Engineer: The target is a DUF2383 domain-containing protein from Gammaproteobacteria, possibly a single domain of it: MSETMENIVEKLNDLIEMDYDAISAYQAAIERLENPEYRDQLNVFMQDHENHIAVLSQIVCQEGGAPPEKGDLKKILTNGGVHIAQLAGDDGILKAMQLNEVMTNNLYEENVEEAFPEPVNSILQDHLADERRHKEWLETTLHHLHEPH

The starting binder is this nanobody: EVQLVESGGGLVQPGGSLRLSCAASRFSVSDALMYWVRQAPGKGLEWVSEIGWITGTTKYPDSVKGRFTISRDNAKNTLYLQMNSLRPEDTAVYYCAAKEIIYTNGRLTNPDYRGQGTLVTVSS

Backbone model:
């Protein structure tokens, strides 16, 4: 068993905390976005993060651990996350969300590379696919916002 | 059909030892939270031990900690409970149990299984 396997509960709990932090950022963005289509899309993405937490928490419980019940805002600040509440304009808010999704993507990519036993590896790959869709939508939407008329 | 079949129970004197076995079929013990529960005469079920499916982390209540050891043999698909320093209050029917983890179509499900039990009697 690798050292990574011995620490699986800690690694899954880090992902759960990151997903909680993502939800907090999405909530703040949705409250400040002016465009209702952006609010609707971010709400769909937020629901994906809620599902990630539900699934990972069940795994942690089955391994005999205690899943976190909230995020860790220090990880956002330490990892270069951007506070949504300090931004104005939909462009700035979506850019901040794009940057936050890079952090979430990176953490999921690292854990997929650990090759945990099934079904954990399949779960993490599904969650990473969600995160990649979130990132792509944000990148595409920001690109279109800057296109000339 | 999933089956858990316990064995190794019997009569033993206080201070003695027994090793319980639980043979699993139709699922792998390495893909489940495996645990033991017991039911003393006239009492409810008491959780006795568990072993995590990835790390093999073991947990025990204070009543048996230091005396009981849970283990598994993945090659034999069998769960064990080594019981040492047995006391009369350990007299119970011991059940092997599992909570399987199944991930299908983006959904996690956790079926529960329990065997028929094996009687342990600790008496002079």

How does it sit on the target?

Analyst: Every effect I describe rests on a structure prediction model's assessment of the interface, so structures and outcomes alike are computed, not measured. Numbering runs sequentially along each chain, with no antibody scheme.

In the binder's CDR2, Trp53, Ile54 and Thr55 make backbone hydrogen bonds to target Glu63, while Lys59 bonds to the backbone of target Gly64. In CDR3, Ile101 lies against target Gln62 and Pro119, Tyr103 follows the target helix from Pro119 to Asp126, and Leu108 rests on target Gln58 and Ile59. This is our first parent sequence, the running best against which each variant is compared.

Engineer: Binder Tyr103 contacts target Pro119, Ser122, Ile123 and Asp126, with a hydrogen bond to the aspartate. What would you expect from Y103N?

Analyst: Expect much weaker binding. The model finds no reliable placement for this variant. Asparagine can hydrogen bond, but it is probably too short to cover the helix as the ring does. Tyrosine stays.

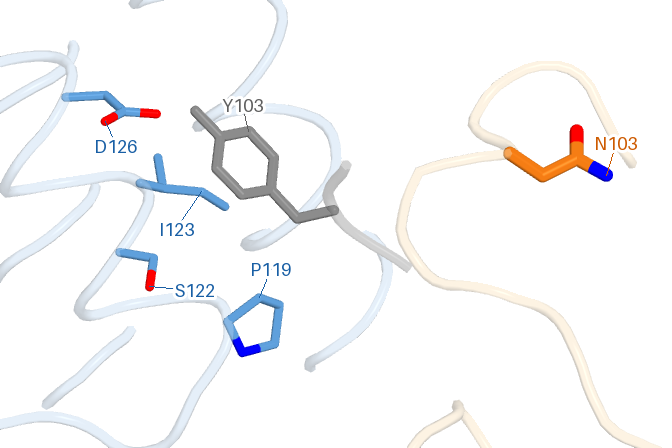
Y103N laid onto the parent's pose, with the old side chain gray, the new one orange, and target Pro119, Ser122, Ile123 and Asp126 blue. Here and below, any dashes link polar atoms that lie close in one sampled model; the text goes by what most predictions agree on, which may be fewer bonds.

Engineer: Binder Leu33, in CDR1, grazes target Gln62, and Gly106, in CDR3, grazes target Asp126. Assess whether L33V+G106D damages predicted binding.

Analyst: It does; predicted binding suffers, and neither swap is kept. There is no trustworthy pose to inspect. An aspartate beside target Asp126 could be repelled, but the shorter valine may also contribute.

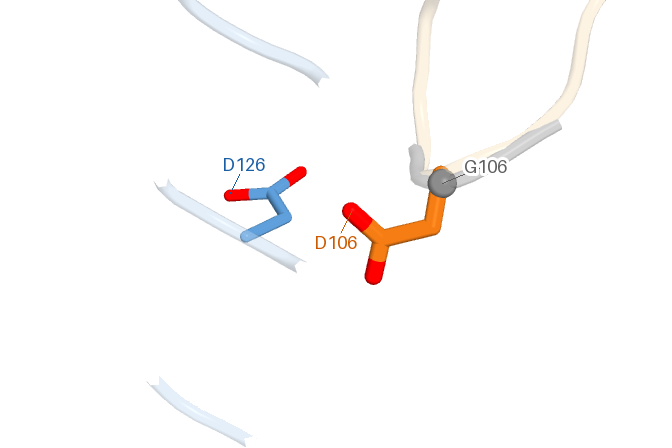
G106D beside target Asp126.

Engineer: In CDR3, Lys99 just brushes target Gln62, and Leu108 sits on target Gln58 and Ile59. Does K99R+L108E sacrifice modelled binding strength?

Analyst: Yes, a great deal of modelled strength is sacrificed, so the parent sequence stands. No dependable pose emerges. Putting a charge against the target's nonpolar Ile59 is a plausible cost, although the arginine's share is unknown.

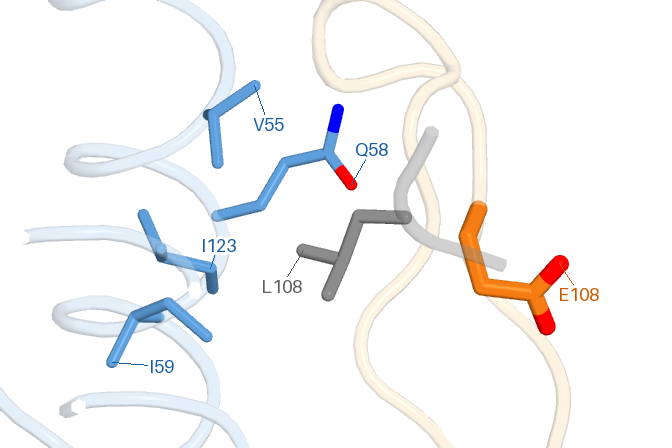
L108E laid onto the parent's pose, with target Val55, Gln58, Ile59 and Ile123.

Engineer: Binder Gly106 has only that glancing contact with target Asp126, and Asn110, also in CDR3, skims target Gln58 and Gln62. Is predicted binding worse or better with G106R+N110L?

Analyst: Better, by the prediction. Arg106 lies against target Asp126, hydrogen bonds to its backbone, and forms salt bridges with both Asp126 and Asp130. Leu110 settles against target Gln58. A long, positive side chain seems well suited to acids one helical turn apart, but either swap could supply the gain. Both enter the parent sequence.

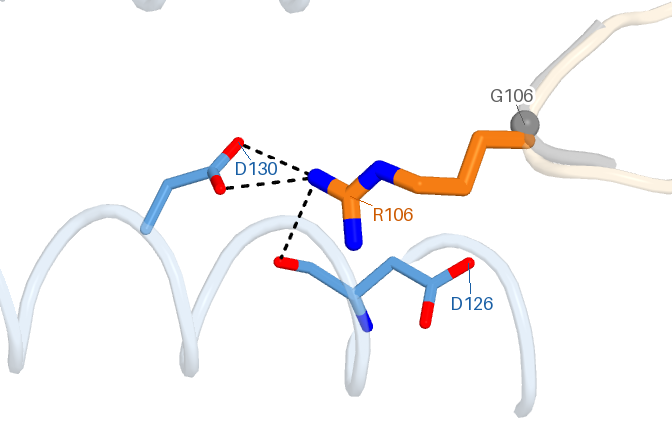
G106R with target Asp126 and Asp130.

Engineer: Binder Trp53 presses against target Ile59, Gln62, Pro119 and Val120, and its backbone bonds to Glu63. What would you expect if W53A were applied?

Analyst: Expect stronger binding, probably. Ala53 gives up the ring's contacts but keeps the backbone bond. Binder Lys99 gains a backbone hydrogen bond to target Gln62, while binder Ile54 loses touch with target Met5. The tryptophan may have been too bulky to let the loops seat comfortably, so a side chain with many neighbours is not necessarily helping. W53A is carried forward.

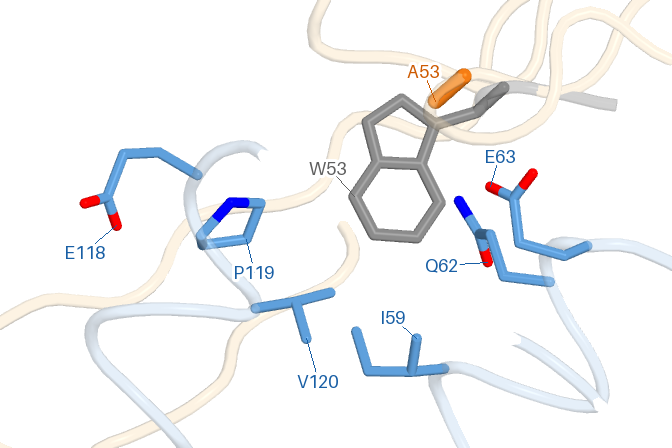
W53A among target Ile59, Gln62, Glu63, Glu118, Pro119 and Val120.

Engineer: Next door in CDR2, Gly52 scarcely reaches target Glu63. Assess whether G52A harms binding in the model.

Analyst: It doesn't; modelled binding improves. Ala52 now rests against target Glu63, while binder Thr55 stops packing there but retains its hydrogen bonds. The methyl group probably fills a small gap, and it may also make the loop less flexible. G52A joins the parent sequence.

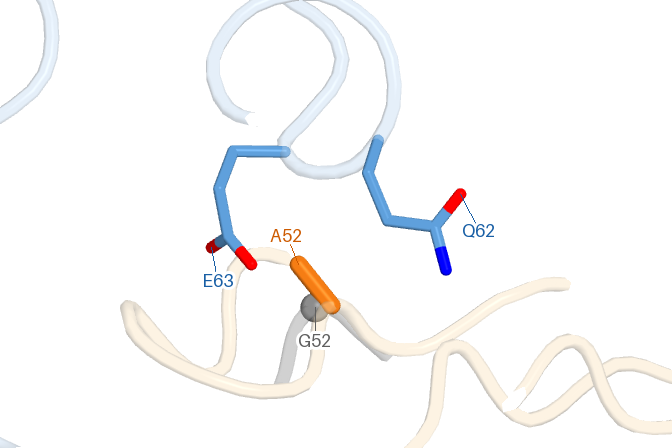
G52A with target Gln62 and Glu63.

Engineer: Binder Tyr103 still spans target Pro119 to Asp126. Does Y103L cost predicted binding strength?

Analyst: Yes, predicted strength falls sharply. Leu103 holds no consistent contact and the binder shifts. Its Asp31 and Ala53 gain backbone bonds to target Gln62, and its Leu33 meets target Gly64, but other contacts go, including binder Ile101 against target Pro119. Hydrophobicity alone apparently cannot replace tyrosine's flat ring and polar tip. The swap is dropped.

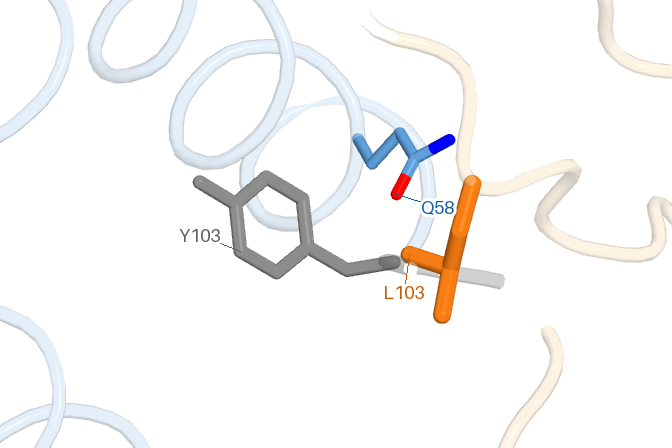
Y103L near target Gln58, with the parent binder laid onto the new pose.

Engineer: Take the same tyrosine, with its hydrogen bond to target Asp126. Is computed binding worse or better with Y103D?

Analyst: Far worse, as computed. Asp103 finds no lasting partner and the pose moves. Binder Ile102 picks up target Gln58, but binder Lys59 loses its bond to target Gly64, and Lys99 releases target Gln62. Aspartate lacks the ring's surface and is probably also repelled by target Asp126. The parent sequence is unchanged.

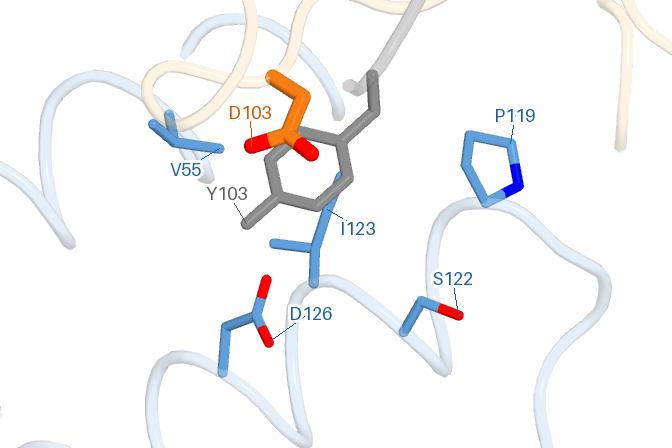
Y103D with target Val55, Pro119, Ser122, Ile123 and Asp126.

Engineer: Binder Ala52 sits against target Glu63. What would you expect from A52H?

Analyst: Expect much weaker binding, likely. The model cannot place this binder with confidence, so I can only infer that an imidazole ring overfills the space and disturbs the CDR2 bonds around target Glu63. Alanine stays.

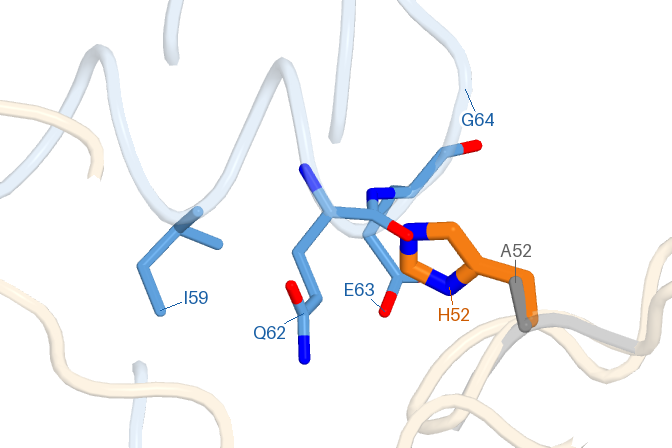
A52H laid onto the parent's pose, with target Ile59, Gln62, Glu63 and Gly64.

Engineer: Thr57, in CDR2, makes only fleeting contact with target Met1. Assess whether T57I damages predicted binding.

Analyst: It doesn't; predicted binding is about the same. Ile57 has no persistent contact with the target, which suggests the position is too peripheral for this change in polarity to matter. The parent sequence keeps threonine.

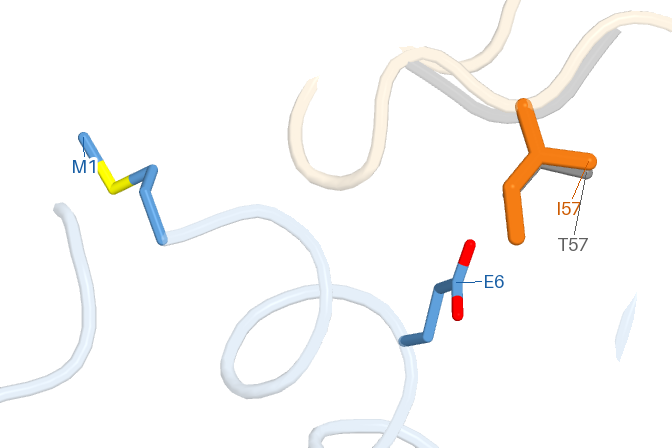
T57I with target Met1 and Glu6.

Engineer: Binder Leu108 now covers target Val55, Gln58 and Ile59. Does L108S sacrifice strength in the model?

Analyst: Yes, the modelled loss is large. Ser108 makes no stable contact, and the binder changes position. Its Asp31 and Ala53 gain backbone bonds to target Gln62, but its Lys99 leaves that residue and its Lys59 loses the bond to target Gly64. A small polar side chain probably leaves this largely nonpolar patch uncovered. Leucine is retained.

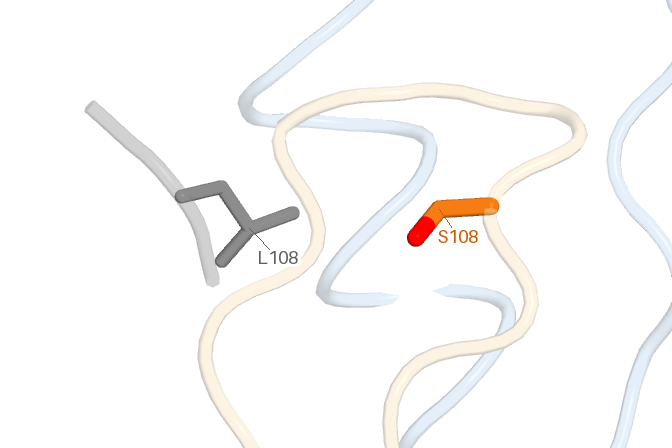
L108S, with the parent binder laid onto the new pose and no target residue near enough to draw.

Engineer: Binder Tyr103 lies along target Pro119, Ser122, Ile123 and Asp126, and binder Leu110 touches target Gln58. Is predicted binding worse or better with Y103F+L110H?

Analyst: Worse, in the prediction. Phe103 keeps most of those neighbours and adds target Val55, but loses Pro119 and the hydrogen bond to Asp126. His110 bonds to target Gln62, while binder Lys59 and Lys99 lose their hydrogen bonds to the target. The missing hydroxyl may matter, though its effect cannot be separated from the histidine's. Neither swap is kept.

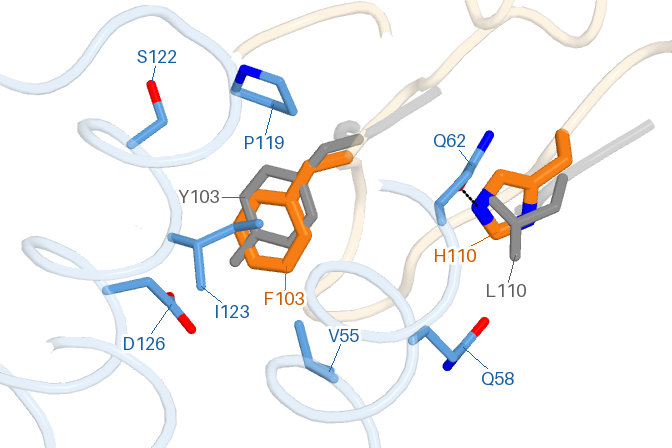
Y103F+L110H with target Val55, Gln58, Gln62, Pro119, Ser122, Ile123 and Asp126.

Engineer: Back at binder Ala52, against target Glu63, what would you expect from A52V?

Analyst: Expect roughly unchanged binding. Val52 leans on the same glutamate. There seems to be room for a small branched side chain, though not for histidine, and nothing to gain beyond a methyl group. Alanine remains in the parent sequence.

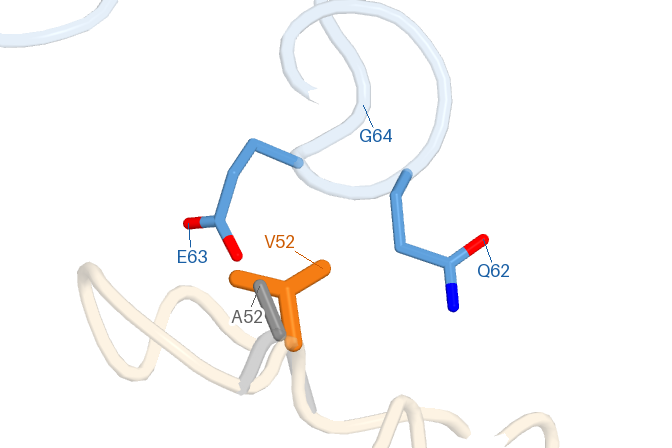
A52V with target Gln62, Glu63 and Gly64.

Engineer: Binder Tyr103 offers the target helix both a ring and a hydrogen bond to Asp126. Assess whether Y103H damages computed binding.

Analyst: It does; computed binding suffers badly. His103 only brushes target Pro119 and Ile123. Binder Ile102 gains contact with target Val55 and Gln58, and binder Asn105 makes a backbone bond to target Asn51. However, binder Lys99 lets go of target Gln62, and Arg106 loses its bond to the backbone of target Asp126. The smaller, more polar ring probably cannot match tyrosine's reach, and the swap is set aside.

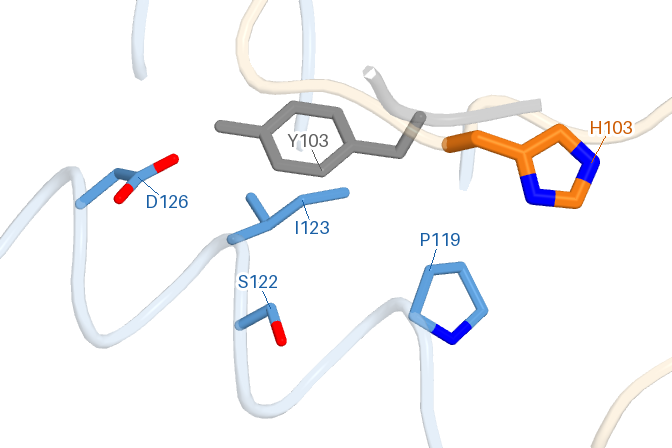
Y103H with target Pro119, Ser122, Ile123 and Asp126.

Engineer: Binder Ile54 bonds through its backbone to target Glu63 and touches Glu63, Pro117 and Pro119. Binder Leu108 covers target Val55, Gln58 and Ile59. Does I54T+L108I sacrifice predicted strength?

Analyst: Yes, predicted strength is lost. Thr54 adds a hydrogen bond to target Glu63 and reaches Met5 and Ile8, but leaves Pro119. Ile108 keeps leucine's neighbours. Elsewhere in the binder, Ala53 loses its bond to target Glu63, Arg106 its salt bridge to target Asp126, and Leu110 its contact with target Gln58. Those losses may outweigh the local gains, but neither swap can be singled out. The parent sequence stands.

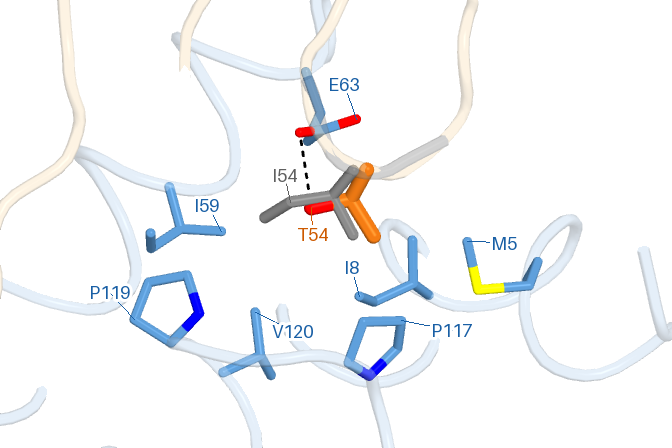
I54T with target Met5, Ile8, Ile59, Glu63, Pro117, Pro119 and Val120.

Engineer: Which design ranks best overall?

Analyst: The one carrying G52A+W53A+G106R+N110L. It has a confidently modelled interface and is predicted to bind far better than the start: EVQLVESGGGLVQPGGSLRLSCAASRFSVSDALMYWVRQAPGKGLEWVSEIAAITGTTKYPDSVKGRFTISRDNAKNTLYLQMNSLRPEDTAVYYCAAKEIIYTNRRLTLPDYRGQGTLVTVSS

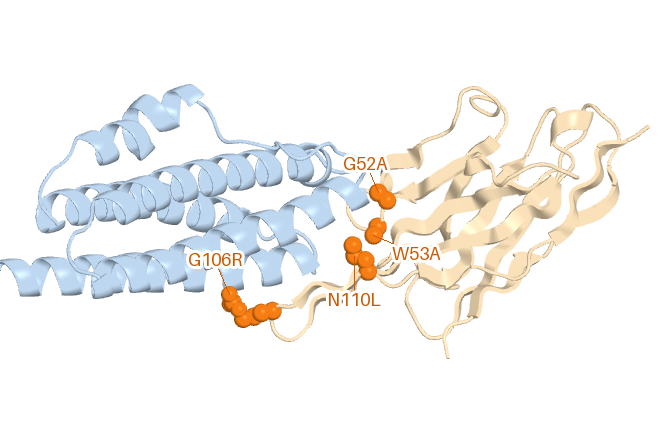
The whole final complex, with the target pale blue, the binder pale orange, and the side chains from G52A+W53A+G106R+N110L as orange spheres.

Engineer: So what does this target want from a binder?

Analyst: In CDR3, the predictions favor tyrosine at 103, lying along the target helix from Pro119 and bonding to Asp126, and leucine at 108 over target Val55, Gln58 and Ile59. They also favor Arg106 facing target Asp126 and Asp130 together with Leu110 on target Gln58, a benefit established only for the pair.

In CDR2, they favor backbone bonds from positions 53 to 55 converging on target Glu63, with alanine or valine at 52 and alanine over tryptophan at 53. Position 57 accepts threonine or isoleucine. The bonds from binder Lys59 to target Gly64 and from binder Lys99 to target Gln62 also look worth preserving, since several poorer variants lose them.

The predictions argue against histidine at binder position 52, serine at 108, and asparagine, aspartate, leucine or histidine at 103. Acids at 106 or 108 and phenylalanine at 103 look unfavorable too, though that evidence comes only from paired swaps.